Shaping a nanobody against a Zobellia response regulator

An isoleucine projects from a helix of the target, a two-component response regulator from Zobellia, and offers a branched, water-avoiding side chain to a binder. The binder here is a nanobody of 120 residues. All structures and outcomes below are computed predictions, and none has been checked by experiment.

Target sequence: MTTKVLIVEDNLIIQMFIEHIITNVGSTHVKTADNGEDALYIIESYMPDVVLLDIGLSGTLNGIETATFIKEKYKIPFVYITGSSDLGTLESARKTGPIHILKKPIDEYELTSEFEIIRQKLYESKFESSK

Starting nanobody: EVQLVESGGGLVKPGGSLRLSCAASGFLLSLNTMAWFRQAPGKEREFVSAIEPDGITYYADSVKGRFTISRDNAKNSLYLQMNSLRAEDTAVYYCAAQIKDRYGKSTFYWGQGTLVTVSS

The predicted pose of the binder on its target:
Amino acid sequence: MTTKVLIVEDNLIIQMFIEHIITNVGSTHVKTADNGEDALYIIESYMPDVVLLDIGLSGTLNGIETATFIKEKYKIPFVYITGSSDLGTLESARKTGPIHILKKPIDEYELTSEFEIIRQKLYESKFESSK
Amino acid sequence: EVQLVESGGGLVKPGGSLRLSCAASGFLLSLNTMAWFRQAPGKEREFVSAIEPDGITYYADSVKGRFTISRDNAKNSLYLQMNSLRAEDTAVYYCAAQIKDRYGKSTFYWGQGTLVTVSS
């Protein structure tokens, strides 16, 4: 079963890092966007199983705004990637209902391990919906 | 006007060390995300390490614990200290920068690369 992943990260170096790792995990298909508007455009046709989303997106839509739109309009699960240790920012992010939060810095082993946790959560969500 | 010039590559025995340098010009290195990538013969270019303006660092698992990324803002230079080198580390190493303009558009720049050969 192939997991469709959209990575939304405006830091292209970090985007490439994440994309490479998620691709190497296997049984994945990956697309990327470097801003919230492009992410929403890609979602219309790609319909990912999960979105990995940087809280710190710049541009017209910030990361929290982008996540809110994804959840409310498309009902796609999302995961935040964050370098923030600010409790207020983390609390605001949690309130938008992500299925997981990945804290920077992350390494390749850590991201691989965390992605398997994310897959389990996606499986559990689909199982509950089928009841 | 943006230039990235790598140096410090060479031939080294397994278990040895090298320090790669990347001299940046045309922008302030400290305000931009900087990275090292490498490309071994017959392989795709792969991520090695990165450092963000706020000092957060990232490493590929294959180099974590052996390689250290650092920068010297006064010299506008990026470094990669490579220790405990293995044959698998043989590659052309590239310095890279992501530079954002005032409109939020990012441009990605590469250096020309420096060859590291790890061989008996």

Numbering runs sequentially along each chain and follows no antibody scheme. The isoleucine is target I13, with L12, I14, M16 and F17 as helical neighbours and loops nearby that carry D10, N11 and K104 through D107. Each round alters the current lead, beginning with the starting nanobody.

The first round makes I56S in CDR2 and Q98T in CDR3. Binder I56 rests on target P105, while binder Q98 lies against target N11, L12 and I13 and hydrogen-bonds to the backbone of D10 and L12. True or false: the pair boosts predicted affinity?

True, and the variant becomes the current lead. S56 still meets target P105, and T98 keeps target L12 and I13 without the hydrogen bonds. Binder E52 trades its salt bridge with target K104 for contact with I14, binder Y58 also leaves K104, and binder F108 reaches target L12. Smaller side chains may let the loops settle differently, though neither substitution can be credited alone.

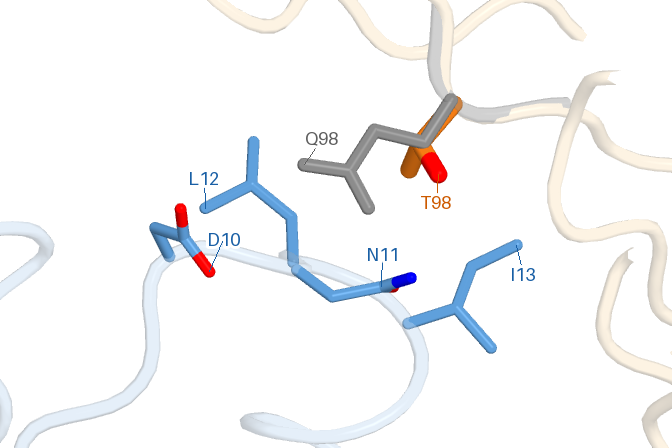
Q98T beside target D10, N11, L12 and I13, with the old side chain gray, the new one orange and target residues blue. Only one of the repeated predictions is pictured each time, with dashes for its possible hydrogen bonds; the text counts only contacts that most of the models share.

Next come T57N and Y58R. Binder T57 only grazes target P105, whereas binder Y58 lies across target I14, F17, P105 and I106. How does this variant compare with the current lead in predicted affinity?

It falls far short, and no reliable bound arrangement emerges. A charged arginine is probably a poor substitute for an aromatic ring on this nonpolar patch, although T57N may contribute.

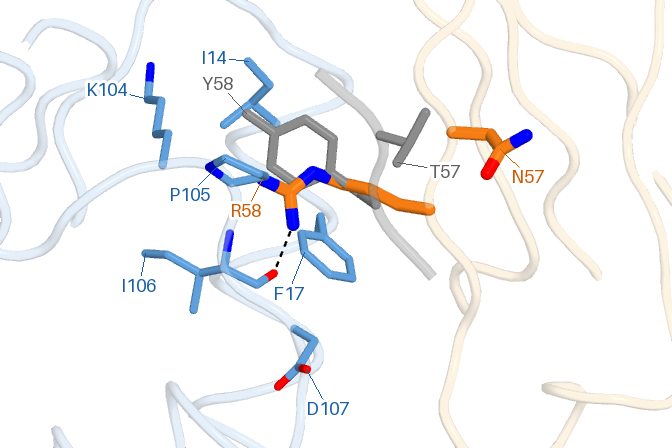
Y58R and T57N near target I14, F17, P105 and I106.

A97R, K100D and S106L all alter CDR3. Binder A97 brushes target I13, binder K100 forms a salt bridge with target D10 and a hydrogen bond to target S58, and binder S106 bonds to the target's D10 backbone while touching L12. Is the variant expected to bind at least as well as the current lead?

No, it misses that bar widely and cannot be placed with confidence. One plausible cause is that K100D sets a negative charge beside target D10, turning attraction into repulsion.

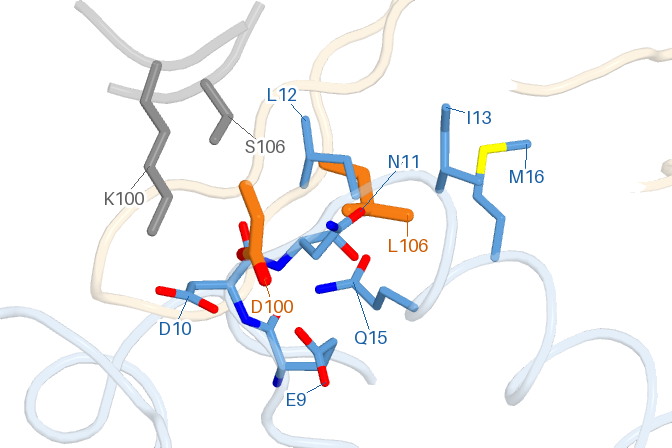
S106L and K100D, overlaid on the earlier design's pose, near target D10, N11 and L12.

T98V and K100R change the binder threonine that sits on target L12 and I13 and the lysine that pairs with target D10. Is the variant likely to gain or lose affinity?

It is predicted to lose a great deal, and its position on the target is uncertain. Valine removes a hydroxyl, and arginine keeps the charge but changes its reach and shape. Either could upset the loop's fit.

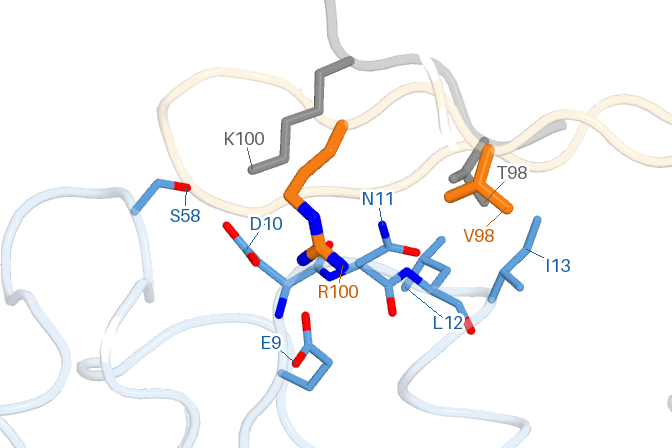
T98V and K100R, overlaid on the earlier design's pose, near target D10, L12, I13 and S58.

A35V enlarges a CDR1 alanine that sits directly against target I13. Does it raise, lower or preserve modelled binding?

It lowers it sharply, leaving no dependable pose. As the only substitution, valine bears the blame, most likely because the space beside target I13 fits a methyl group and little more.

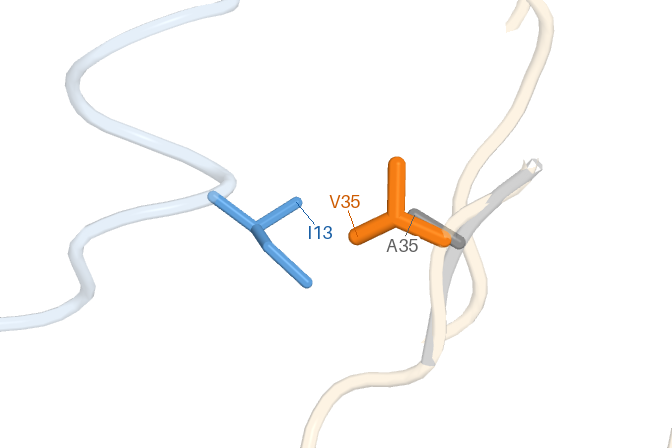
A35V, overlaid on the earlier design's pose, beside target I13.

Another round combines Y59M, A97L and T98N. Binder Y59 skims target F17 and E108, binder A97 skims target I13, and binder T98 rests on target L12 and I13. True or false: these substitutions boost predicted affinity?

True, and all three are carried forward. N98 keeps the threonine's contacts and adds a hydrogen bond to the backbone of target L12, while binder S106 loses its bond to target D10. M59 and L97 remain at the fringe. The short amide may suit the target's backbone here, but this round cannot divide the credit.

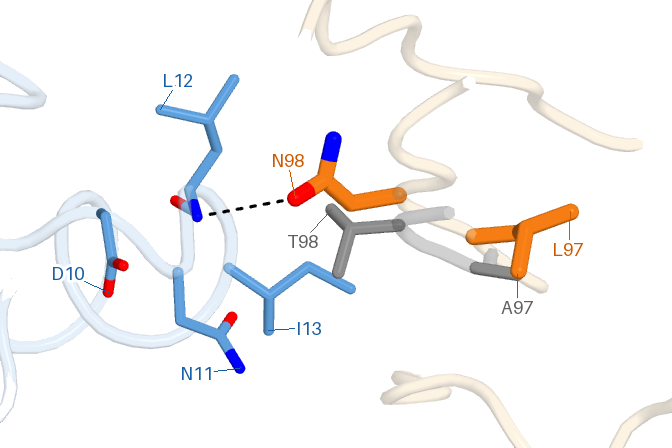
T98N and A97L near target D10, N11, L12 and I13.

A35Y and Y58M replace the binder alanine on target I13 and the tyrosine spanning target I14, F17, P105 and I106. How does predicted affinity compare with that of the current lead?

It is far lower, with no trustworthy picture of the complex. If valine already crowds binder position 35, tyrosine should crowd it more, and losing the ring at 58 may add to the cost.

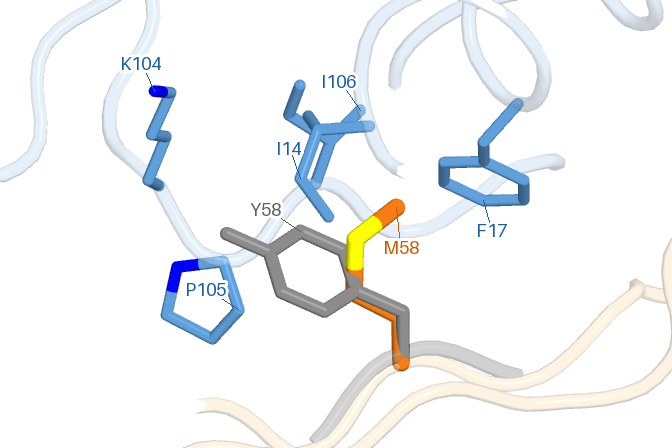
Y58M, overlaid on the earlier design's pose, near target I14, F17, P105 and I106.

Y58F, L97F and N98F put phenylalanine at three binder positions. Y58 covers the patch around target F17, L97 hardly reaches target I13, and N98 bonds to the backbone of target L12. Does the variant at least match the current lead in modelled binding?

No, it falls far below, and its contacts cannot be read reliably. N98F replaces a hydrogen-bonding amide with a bulky ring, which makes it a reasonable suspect among the three.

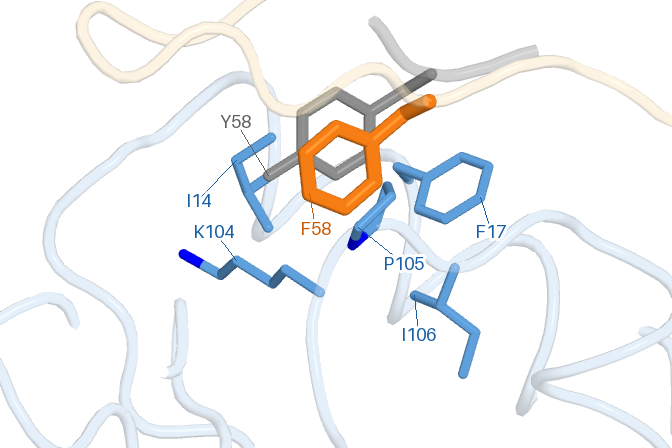
Y58F near target I14, F17, P105 and I106.

M59Y puts tyrosine back where the binder's methionine lightly brushes target F17 and E108. Is affinity likely to rise or fall?

It is predicted to fall, so M59 stays. Tyrosine makes the same marginal contacts, which leaves the difference unexplained. The result does suggest that Y59M contributed to the earlier gain.

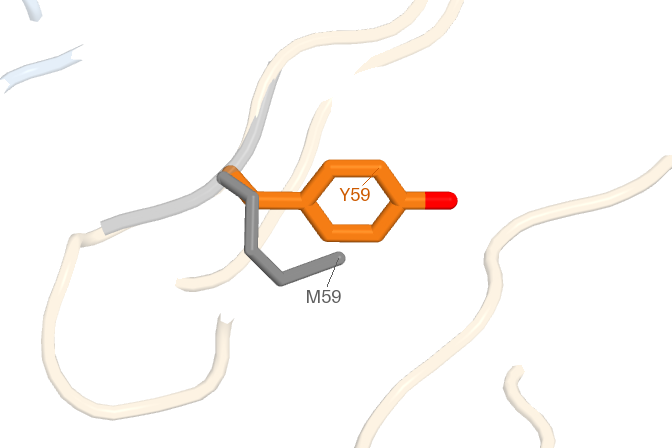
M59Y, with no target residue close enough to be drawn.

S56W, Y58L and N98F arrive together. Binder S56 touches target P105, binder Y58 covers the adjoining nonpolar patch, and binder N98 meets target L12 and I13. Do they raise, lower or preserve predicted binding?

They lower it greatly, and no convincing pose remains. Two small polar residues become large aromatics while an existing ring disappears, so several parts of the fit could suffer at once.

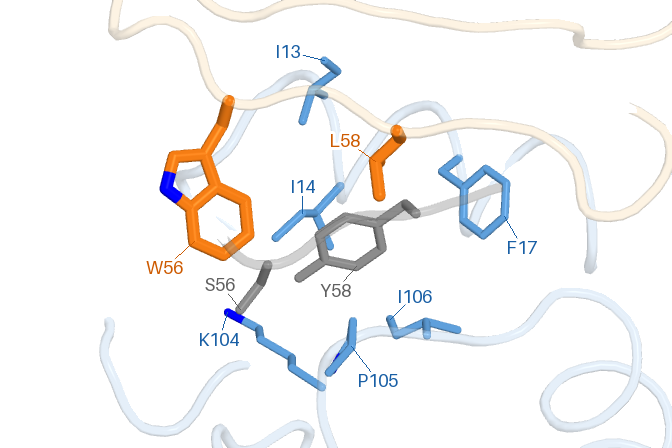
Y58L and S56W near target I14, F17, K104 and P105.

The next round makes Y58I, L97V and S106D. Binder Y58 lies on the patch around target F17, binder L97 grazes target I13, and binder S106 leans on target L12. True or false: predicted affinity goes up?

False; it drops steeply, and the binding geometry is unresolved. Isoleucine may cover the patch less well than a flat ring, and aspartate may be repelled by nearby target D10.

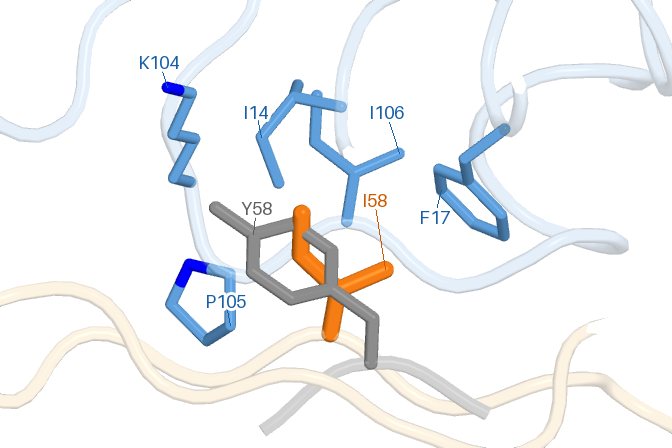
Y58I near target I14, F17, P105 and I106.

T33S is paired with M59Y. Binder T33, in CDR1, hydrogen-bonds to target N11 and nestles against N11 and I13, while binder M59 skims target F17 and E108. How does the variant compare with the current lead in computed affinity?

It falls far short. S33 keeps the hydrogen bond but loses the packing, binder E52 gains a bond to target N11, and binder S56 leaves target P105. Since M59Y alone costs less, the threonine's methyl group probably matters.

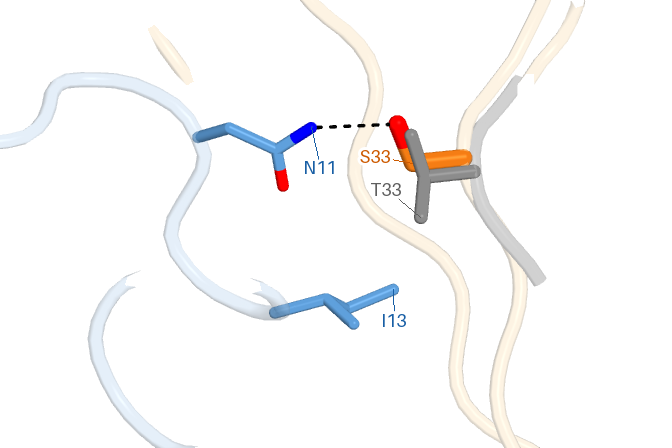
T33S beside target N11 and I13.

N98Y alone replaces the binder asparagine that touches target L12 and I13 and bonds to the L12 backbone. Is the variant expected to be at least as good a binder as the current lead?

No, it is predicted to be far weaker and has no clear pose. Together with both variants containing N98F, this suggests that an aromatic ring is too large for the position.

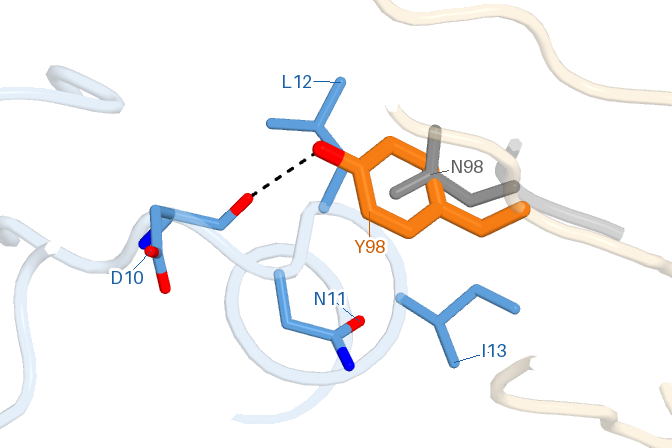
N98Y near target D10, N11, L12 and I13.

F108V changes a CDR3 phenylalanine that lies against target L12, I13 and M16. Is the variant likely to gain or lose affinity?

It is predicted to gain a great deal and becomes the current lead. V108 touches only target L12. Binder S106 regains its hydrogen bond to the backbone of target D10, while binder N98 stops packing against target L12 but keeps its bond there. Perhaps the ring was holding CDR3 away from a better fit, so that less contact serves the loop well.

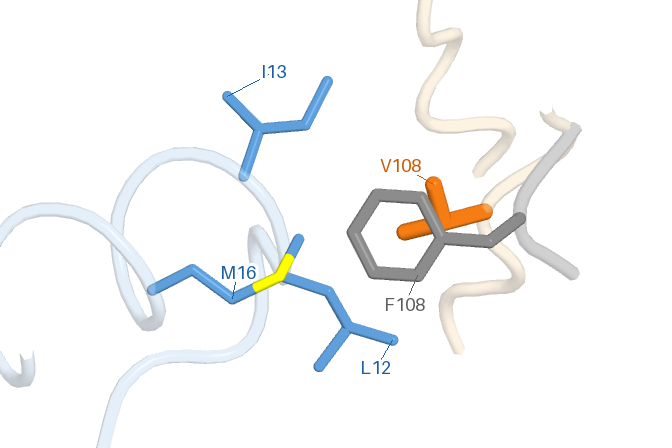
F108V beside target L12, I13 and M16.

E52Y and S106V follow. Binder E52, in CDR2, scarcely meets target N11, and binder S106 bonds to the target's D10 backbone and touches L12. Does the pair raise, lower or preserve modelled binding?

It lowers it substantially. Y52 reaches target I14 and K104, and V106 rests on target D10 and L12, but the hydrogen bond is gone and binder S56 loses target P105. The added nonpolar contact apparently fails to repay those losses.

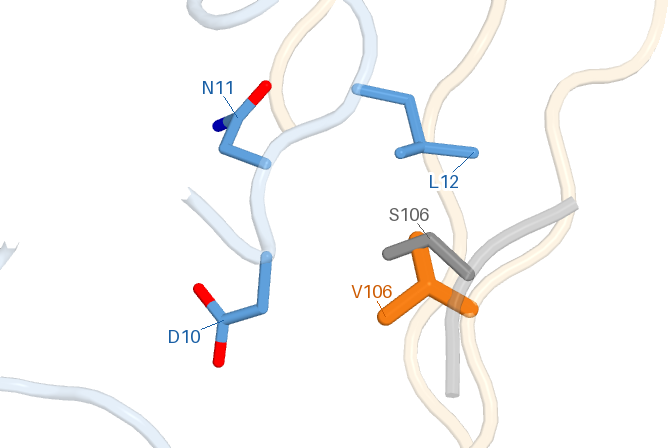
S106V beside target D10, N11 and L12.

L97M, S106Q and V108S rework CDR3. Binder L97 brushes target I13, binder S106 bonds to the backbone of target D10, and both S106 and V108 touch target L12. True or false: the set boosts predicted affinity?

False; it goes far down. Q106 bonds to the backbone of target D10 and L12, but binder N98 loses its own bond to L12. S108 hardly reaches that leucine, and M97 stays marginal. Glutamine may displace the asparagine's bond, while serine probably gives the leucine too little nonpolar cover.

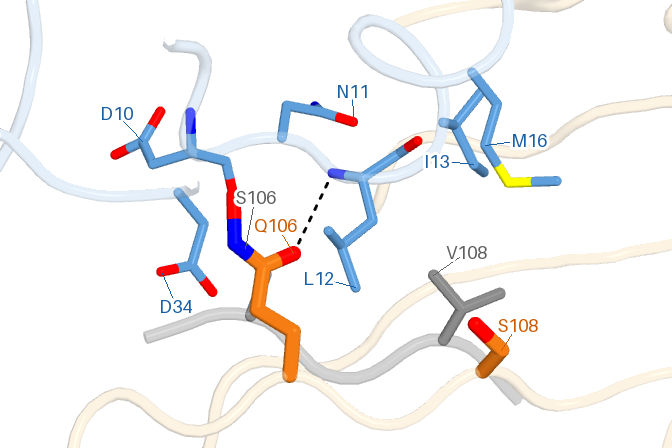
S106Q and V108S near target D10, L12, I13 and M16.

Y58F and S106N alter the binder tyrosine on target I14, F17, P105 and I106 and the serine on target D10 and L12. How does predicted affinity compare with that of the current lead?

It is much lower. F58 keeps the patch except for target P105, and N106 makes the same contacts as serine. The tyrosine's hydroxyl or the serine's small size may matter, but these modest contact changes do not fully explain so large a loss.

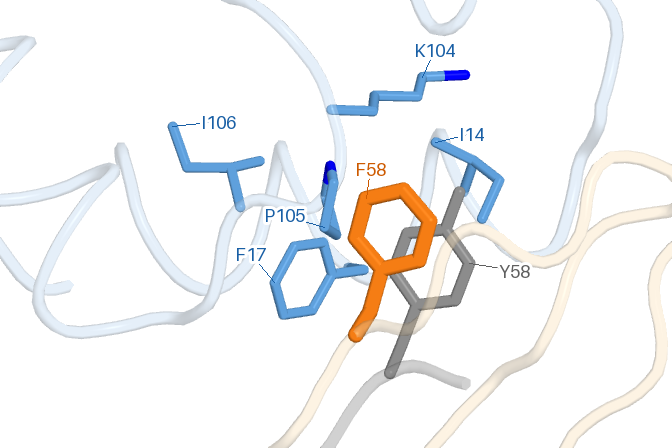
Y58F beside target I14, F17, P105 and I106.

A50V enlarges a CDR2 alanine that only just reaches target I13. Does the variant at least equal the current lead in predicted binding?

No, it falls short. V50 now presses on target I13, binder V108 gains target I13 and M16, and binder D61 gains target Y109, while binder Y58 loses target I106. The extra bulk may shift the nanobody into a less favorable seat despite the added contacts.

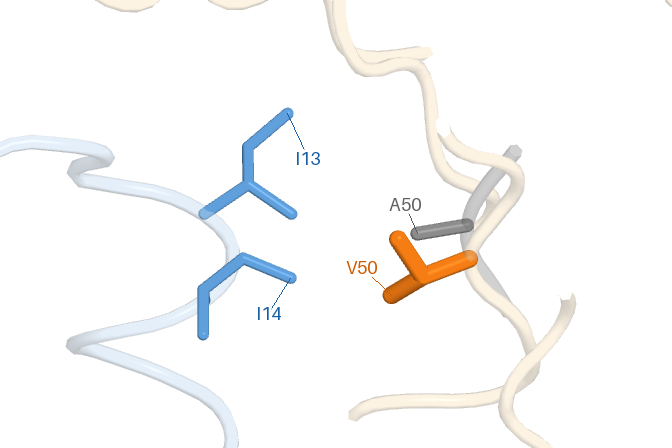
A50V beside target I13 and I14.

The best design overall is the lead established by F108V. It differs from the start by I56S, Y59M, A97L, Q98N and F108V, is predicted to bind far better, and has a confidently modelled interface.

Its sequence: EVQLVESGGGLVKPGGSLRLSCAASGFLLSLNTMAWFRQAPGKEREFVSAIEPDGSTYMADSVKGRFTISRDNAKNSLYLQMNSLRAEDTAVYYCALNIKDRYGKSTVYWGQGTLVTVSS

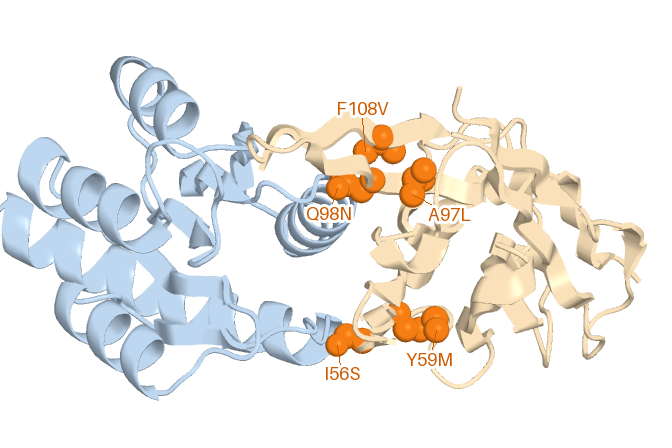
The whole final complex, with the target pale blue, the binder pale orange and side chains that differ from the start as orange spheres.

The predictions favor a binder that surrounds target L12 and I13 with compact side chains. On the binder, that means alanine at 35 and 50, threonine at 33 to bond with target N11 and touch I13, and valine in preference to phenylalanine at 108. Short polar residues suit the adjoining backbone, with binder N98 bonding to target L12 and binder S106 to target D10, while binder K100 pairs with the charge of D10.

Aromatic residues are favored on the neighbouring patch. Binder Y58 covers target I14, F17, P105 and I106, and every variant replacing it fares far worse, although none changes it alone. Framework F47 meets target F17, framework F37 and W110 meet target M16, and binder K64 forms a salt bridge with target D107. Methionine is preferred to tyrosine at binder 59 for reasons the contacts do not show.

The predictions argue against extra bulk at binder 35 or 50 and rings at 98. With less certainty, because the substitutions come in groups, they also argue against replacing binder T33, Y58, K100 or S106, or placing acidic side chains near target D10.